The target is a bacterial cupin domain-containing protein. Its binding site combines an exposed strand, a neighbouring hydrophobic patch and a loop rich in aspartate.

Target sequence: MDGLRRINLFELVPEYDESDPEGYRVGATRLGPALGASQMGASLYDLPPGQSICPYHYEYPEEEWLVVLAGHVTLRHPGGEDELGRGDIVCFPSGPDGAHKVTCLGDETARVVISSTKQTPAIAVYPDSGKVGIWPGDDRDRLMMRREMLEYYDGEV

Starting minibinder sequence: IRVEEDDSDDPHFRRLRLTGPTSKGELITAYYSFPPDSPDVSPKTGLTREERALELFEIAQAIPDQ

Predicted structure:
């Protein structure tokens, strides 16, 4: 519409959703709509101590990038856990090799940006809980599925 | 596969619960969530939410879980 669309990532105050469960209470702001993005998305996150952005997961077909702007986060990934600090950047490729969970374990709030490709349908796999989610691209529709394969004695006394 | 609309405490969504054994004998539960003000039949796909949920339920079963 008008001139240059811009956001200063250090001037934003992201918003918290009171309905988020303990352990996942992060400040979040989507950047893409305000910047006019269509093929890529990005979100700014503030992680207070003890909080994680999302449960451990990997995605199809999406590729994501994490950039640490301030503070420190612990990244769980297939190779283990690593602490990241200001200026660090990592890529989460599509598929299991890109599995990640980003948590603040320090004493001060961390600030990060996660950017991604934006394609629908989009799939997330959650290995810790055995869940699969699909965002088909219809409005805000979502399917979430969990497999409950019973072992022989599950539910027996 | 059984499909039932579930009561939701979240006013931002309605949801369908899908349950039943797969062809491999697994018991699977899925929830299909959608906005309450969306049309029941999509003008893009021609599918109801129930039909769409069943379609995605099949697709989800084909995704490797690793």
């Amino acid at each position: 519409m008008d001139g240059l669309r811009r956001i200063n990532l250090f001037e934003l105050v992201p918003e918290y959703d009171e309905s988020d469960p303990e352990g996942y209470r992060v400040g979040a702001t989507r950047l893409g709509p305000a910047l006019g993005a269509s093929q890529m998305g990005a979100s700014l996150y503030d992680l207070p101590p003890g909080q994680s952005i999302c449960p451990y997961h990997y995605e199809y077909p999406e590729e994501e990038w994490l950039v640490v702007l301030a503070g420190h986060v612990t990244l769980r990934h297939p190779g283990g856990e690593d602490e990241l600090g200001r200026g660090d950047i990592v890529c989460f490729p599509s598929g299991p090799d890109g599995a990640h969970k980003v948590t603040c374990l320090g004493d001060e709030t961390a600030r990060v940006v996660i950017s991604s490709t934006k394609q629908t349908p989009a799939i997330a796999v959650y290995p810790d809980s055995g869940k699969v989610g699909i965002w088909p691209g219809d409005d805000r529709d979502r399917l979430m599925m969990r497999r409950e394969m019973l072992e022989y004695y599950d539910g027996e006394v | 596969i059984r499909v039932e609309e579930d009561d939701s405490d979240d006013p931002h969504f309605r949801r369908l619960r899908l349950t039943g054994p797969t062809s491999k004998g697994e018991l699977i539960t899925a929830y299909y969530s959608f906005p309450p003000d969306s049309p029941d039949v999509s003008p893009k796909t021609g599918l109801t939410r129930e039909e769409r949920a069943l379609e995605l339920f099949e697709i989800a079963q084909a995704i490797p879980d690793q």

All the structures and binding outcomes described here are computed predictions, and none is measured.

The binder has 66 residues, so any residue numbered above 100 belongs to the target. The binder's third strand pairs with the target's backbone from Arg142 to Glu148. Its helix lies over target Ile123, Val132, Ile134, Leu143 and Met145 and reaches the acidic loop at Asp138 and Asp141. Each variant is made from, and compared with, the best design so far, called the reference.

## Variant 1: A60W

A60W is predicted to bind worse than the starting design. Binder Ala60, in the helix, rests against target Met145. Tryptophan keeps that contact and adds Val132 and Arg147, but elsewhere binder Tyr32 loses its packing against Arg142, and Ser38 its hydrogen bond to Asp139. The large ring may shift the binder enough to outweigh the added contacts.

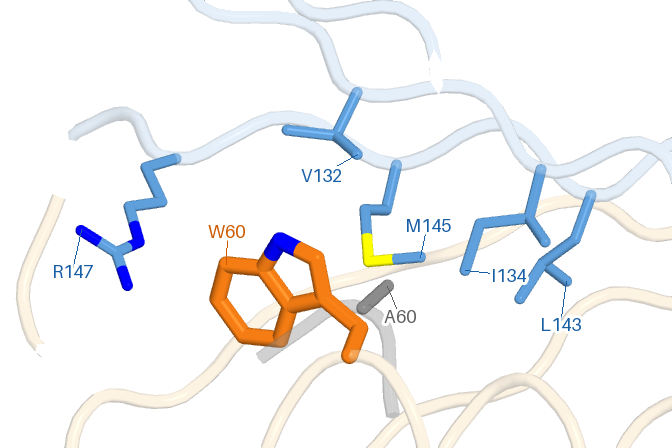
A60W near target Val132, Met145 and Arg147, with the old side chain gray, the new one orange and target residues blue. Dashes in these pictures mark polar contacts in a single prediction; some don't hold up in repeat predictions, and the text doesn't count them.

## Variant 2: A30M

A30M comes out far behind in the prediction. Binder Ala30 sits in the middle of the pairing strand, with its methyl group against target Leu143 and Met145. With methionine, the complex cannot be modelled reliably. The chemistry is still hydrophobic, so the likely problem is a lack of room.

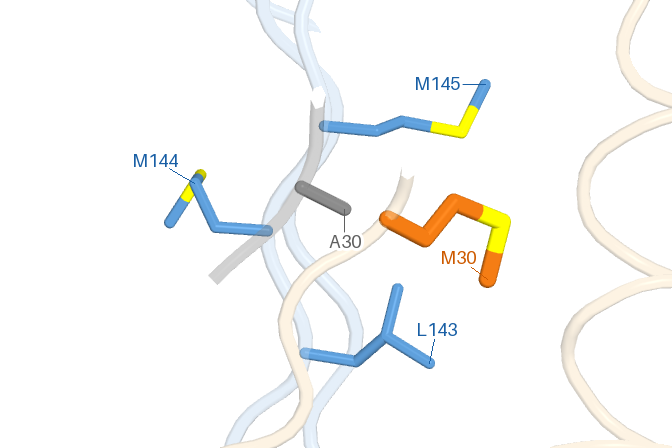
A30M beside target Leu143, Met144 and Met145.

## Variant 3: Y32H+F34R+R49Y

Together, Y32H+F34R+R49Y are predicted to make binding much worse. In the reference, binder Tyr32 hydrogen-bonds to target Asp141 and lies against Arg142 and Leu143. Its strand neighbour Phe34 only grazes Asp141, while Arg49 in the helix forms a salt bridge with it. The variant has no dependable bound structure. Disturbing the surroundings of Asp141 is a plausible cause, but no one substitution can be blamed.

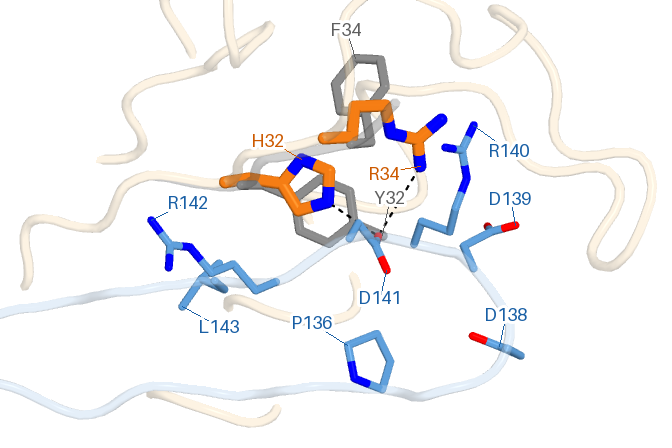
Y32H and F34R near target Asp141, Arg142 and Leu143.

## Variant 4: H12Y

With H12Y, predicted binding is about the same, and the reference is kept. Binder His12 lies in a loop and just brushes target Arg140, while tyrosine makes no lasting contact. A few contacts appear elsewhere, including binder Leu56 against Ile134, without a clear benefit. The position seems peripheral.

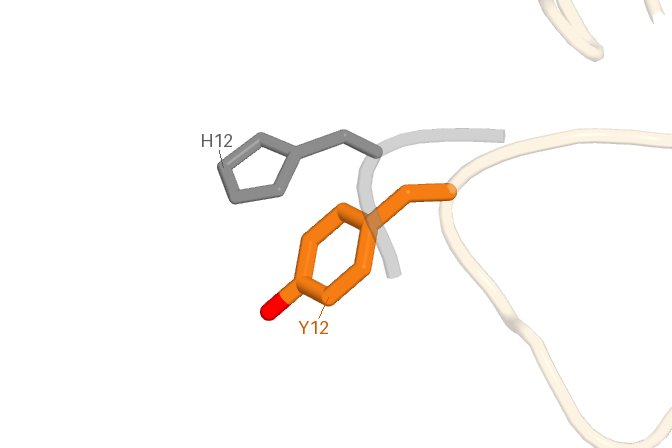
H12Y, with no target residue near enough to be drawn.

## Variant 5: Y31W+R49V+A62T

The prediction puts Y31W+R49V+A62T far behind. On the binder's strand, Trp31 preserves the backbone hydrogen bonding of Tyr31 to target Met144. In the helix, position 62 has no stable target contact before or after, but Val49 gives up the salt bridge and packing of Arg49 with Asp141. That loss is the most visible suspect, although binder Arg52 gains a bridge to Asp141 and the substitutions are not separated.

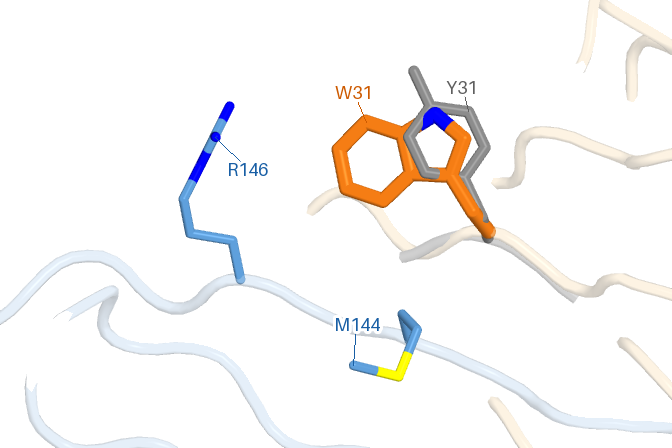
Y31W beside target Met144 and Arg146.

## Variant 6: F34L+R52M+L56F

F34L+R52M+L56F is predicted to bind much worse. In the reference helix, Arg52 forms a salt bridge with target Asp138, and Leu56 nestles against Pro136 and Leu143. Methionine removes the charge, phenylalanine adds bulk, and Leu34 takes an aromatic ring from the binder's strand. Any of these could matter, and there is no trustworthy model of the complex to decide among them.

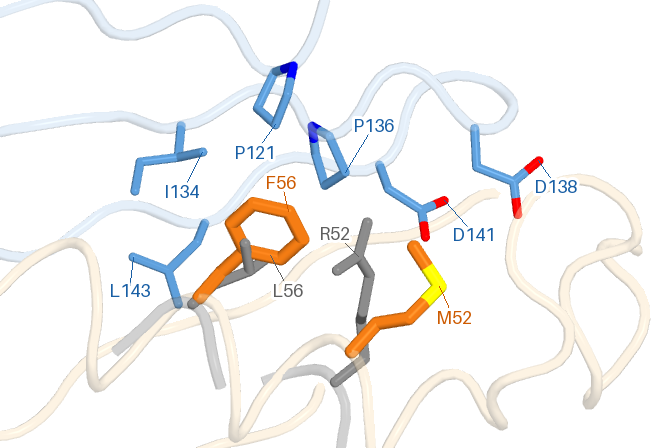
L56F and R52M near target Ile134, Pro136, Asp138 and Leu143.

## Variant 7: E26D

E26D comes out level in the prediction and is not carried forward. Binder Glu26, early in the pairing strand, forms a salt bridge with target Arg147. The shorter aspartate loses it and only skims Leu150, while binder Leu27 gains packing against Glu148. The bridge appears dispensable here, or its loss is offset.

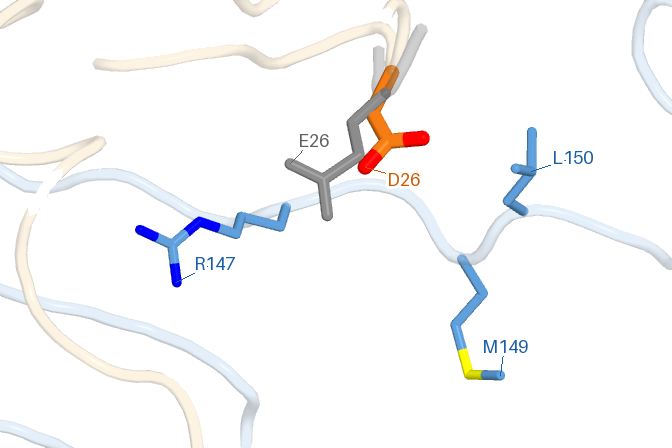
E26D near target Arg147, Met149 and Leu150.

## Variant 8: A30V

For A30V, predicted binding is far worse. Valine adds just two methyl groups where binder Ala30 meets target Leu143 and Met145, yet the binder can no longer be placed with confidence. Branching so close to the backbone probably crowds the paired strands, which fits the result with methionine.

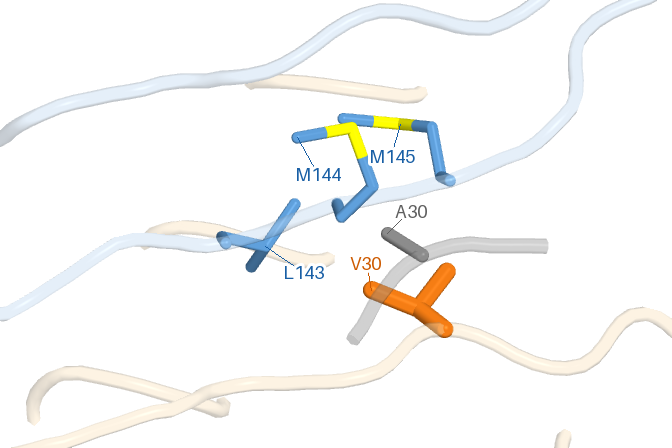
A30V beside target Leu143, Met144 and Met145.

## Variant 9: F34N

F34N falls far behind in the prediction. Binder Phe34 makes only glancing contact with target Asp141, and asparagine yields no reliable complex. The target contacts do not explain so large an effect. The ring may support the binder's own fold in a way that a small polar side chain cannot.

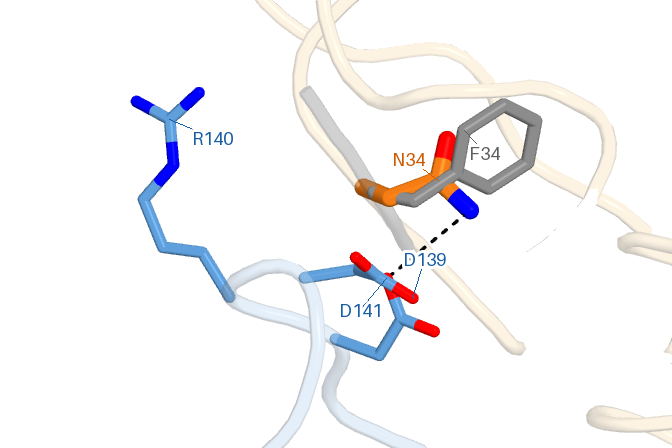
F34N near target Asp139, Arg140 and Asp141.

## Variant 10: I59R

I59R is predicted to bind better and becomes the reference. In the binder's helix, Ile59 sits against target Ile134, whereas arginine only lightly touches Pro121 and Ile134. Elsewhere, binder Phe13 gains contact with Arg142 and Ser38 with Asp139, while Glu26 loses its salt bridge and Leu27 its backbone pairing. This mixed exchange gives no clear explanation, though an extra positive charge may suit the acidic target.

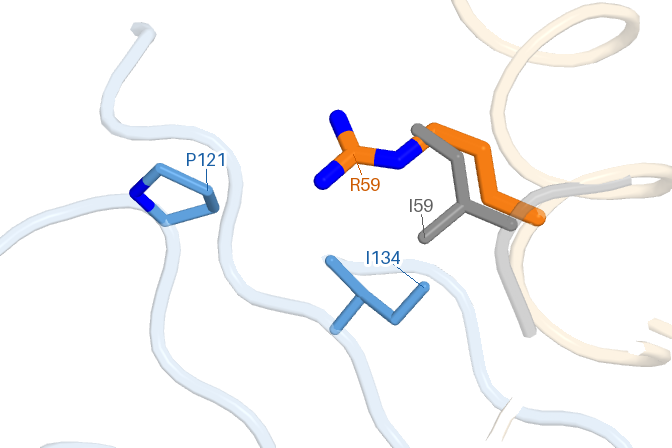
I59R beside target Pro121 and Ile134.

## Variant 11: S33D+F34Y+K44R

Against the new reference, S33D+F34Y+K44R comes out far behind in the prediction. Binder Asp33 keeps the backbone pairing of Ser33 with target Arg142 and adds a salt bridge to it. Tyr34, like phenylalanine, hardly reaches Asp141. In a binder loop, Arg44 bonds to Asp138 and the backbone of Pro136, where lysine has no persistent contact. Against these gains, binder Arg15 now lies near the like-charged Arg142, and Pro35 loses contact with Asp139.

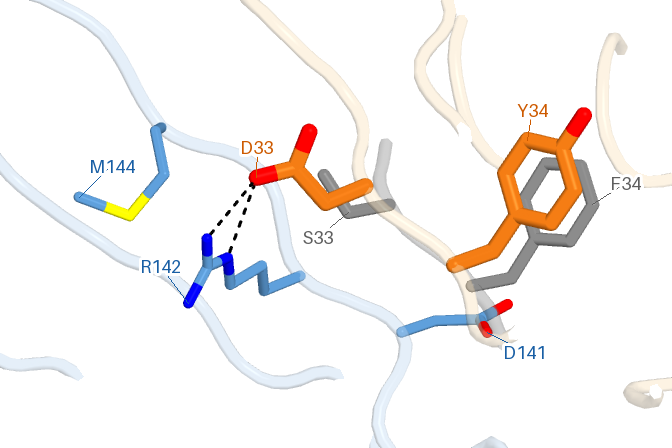
S33D and F34Y near target Asp141, Arg142 and Met144.

## Variant 12: S33D

S33D alone is also predicted to bind much worse, so it could account for the preceding result. Binder Asp33 again forms a salt bridge with target Arg142, and binder Arg15 again ends up near that arginine. Repulsion between the arginines, or the cost of stripping water from the carboxylate, may exceed what the bridge provides. A new charge has to be judged along with its neighbours.

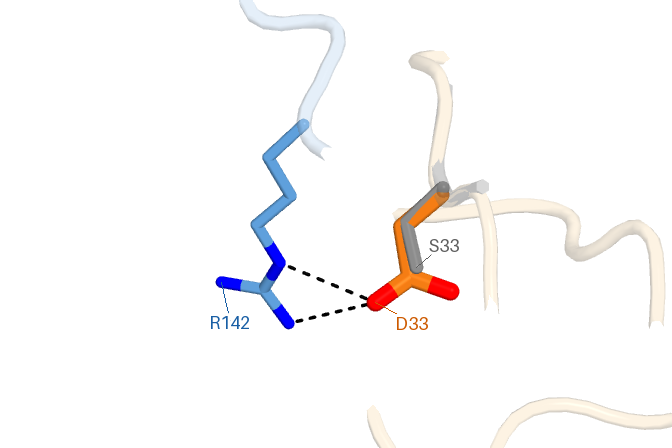
S33D beside target Arg142.

## Variant 13: I63V

I63V leaves predicted binding essentially unchanged and is not kept. Binder Ile63, late in the helix, covers target Ile123, Val132 and Ile134. Valine retains the first two and a backbone hydrogen bond to Arg147, while binder Arg59 settles against Ile134. This neighbour may make up for the missing carbon.

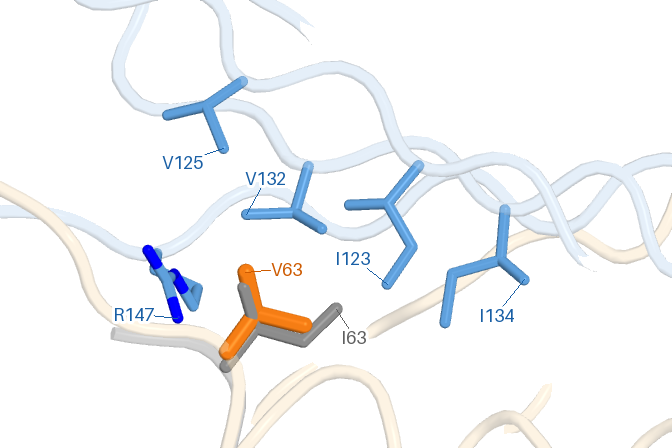
I63V near target Ile123, Val132, Ile134 and Arg147.

## Variant 14: A30F

The prediction places A30F far behind the reference. With a ring replacing the binder's methyl group against target Leu143 and Met145, no convincing bound arrangement emerges. Flexible, branched and aromatic replacements have now fared alike, suggesting that size is the constraint at position 30.

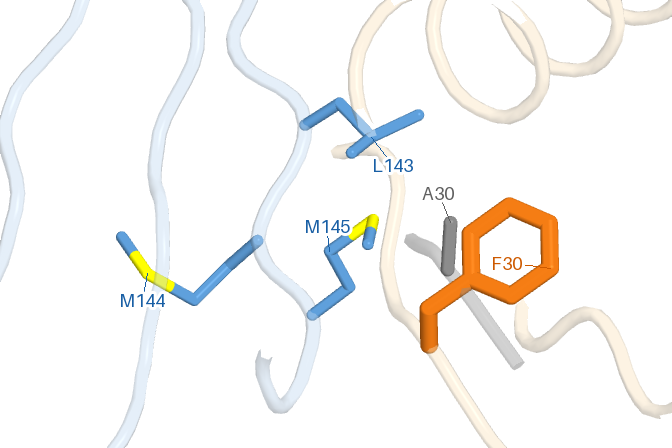
A30F beside target Leu143, Met144 and Met145.

## Variant 15: I28V

I28V is predicted to bind about as well as the reference, which stays in place. On the pairing strand, binder Ile28 touches target Met145 and Arg147, while the smaller valine reaches only Met145. Side-chain contact with Arg147 from this position therefore seems to contribute little.

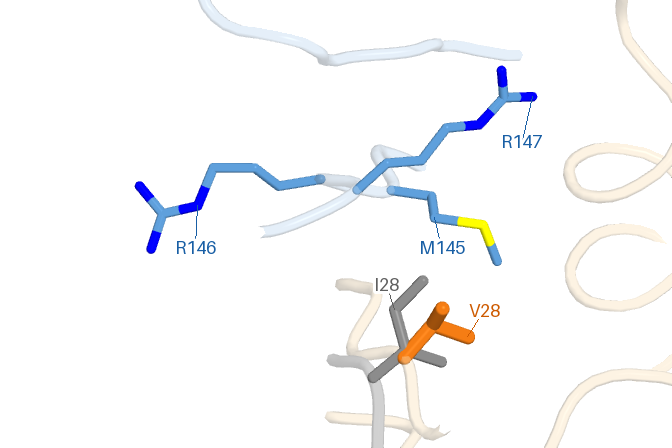
I28V beside target Met145, Arg146 and Arg147.

## Variant 16: I28L+T29V+P64M

I28L+T29V+P64M comes out ahead in the prediction, and all three substitutions join the reference. Binder Leu28 keeps the contacts of isoleucine with target Met145 and Arg147. Thr29 has only faint contacts in the I59R design, but Val29 restores backbone pairing with Arg146 and lies against Glu148. The binder's Glu26 salt bridge and Leu27 pairing also return.

At the helix end, binder Pro64 scarcely meets the target. Met64 lies against Lys131, Val132 and Met145 through Arg147, with a backbone hydrogen bond to Arg147. A flexible hydrophobic chain plausibly fills space that proline leaves open, but the gain can be credited only to the group.

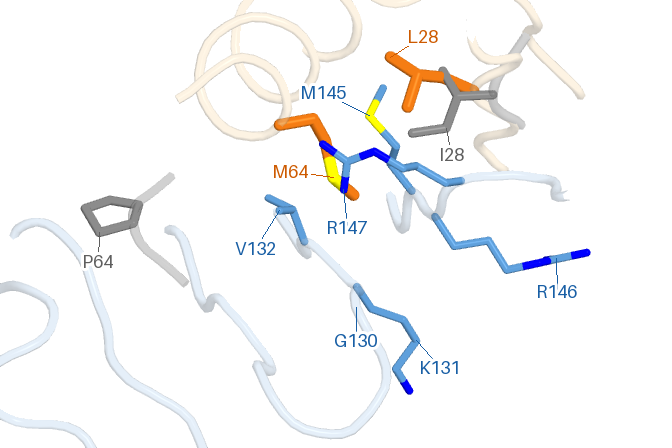
P64M and I28L near target Lys131, Val132, Met145 and Arg147, with the old binder laid onto the new pose.

## Variant 17: Y32V+R59W+Q61Y

Y32V+R59W+Q61Y is predicted to bind far worse. On the binder's strand, Val32 keeps contact with target Leu143 but loses the hydrogen bond and packing of tyrosine with Asp141. In the helix, Trp59 adds Pro121 to the Ile123 and Ile134 contacts that Arg59 now makes, and Tyr61, like glutamine, only grazes Met145. Binder Phe13 and Pro35 also lose contacts with the acidic loop. A poorer fit there is plausible, though no substitution is isolated.

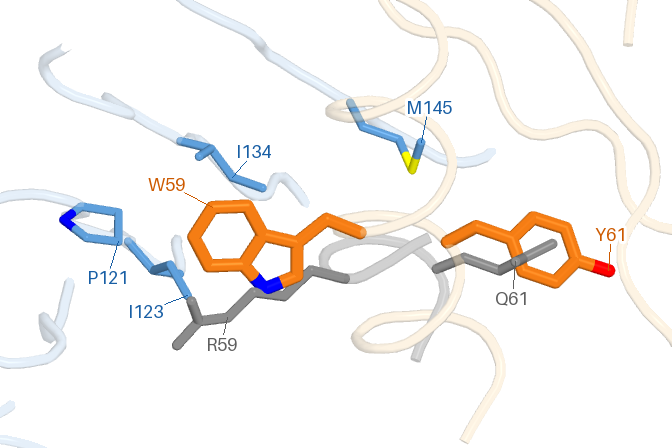
R59W and Q61Y near target Pro121, Ile123, Ile134 and Met145.

## The resulting design

The best design is variant 16, which carries I28L+T29V+I59R+P64M relative to the start. It is predicted to bind far better than the starting design, and its interface is modelled with confidence.

Final sequence: IRVEEDDSDDPHFRRLRLTGPTSKGELLVAYYSFPPDSPDVSPKTGLTREERALELFERAQAIMDQ

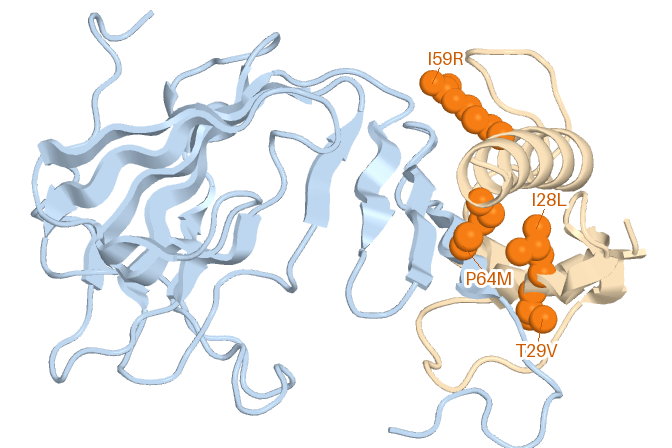
The whole final complex, with the target pale blue, the binder pale orange and the side chains that differ from the start as orange spheres.

## What this target wants from a binder

The predictions favor a binder strand whose positions 27, 29, 31 and 33 pair with the target's backbone from Glu148 to Arg142. Along it, they favor alanine at 30, facing Leu143 and Met145, and an aliphatic side chain at 28. Phe34 is worth keeping despite its slight target contact. So is Tyr32, which bonds to Asp141, although it is changed only in combinations.

On the binder's helix, the favored pattern covers the hydrophobic patch with Leu56, a small Ala60, and isoleucine or valine at 63. Arginine is preferred to isoleucine at 59, and Met64 is favored in company with Leu28 and Val29. Arg52 meets the acidic loop, and variants that remove it or Arg49 fall behind, though always with other substitutions present.

The predictions argue against larger side chains at binder position 30, tryptophan at 60, asparagine at 34 and aspartate at 33. Extra contacts or salt bridges alone do not ensure better predicted binding at this site, where a side chain also appears to need room and compatible neighbouring charges.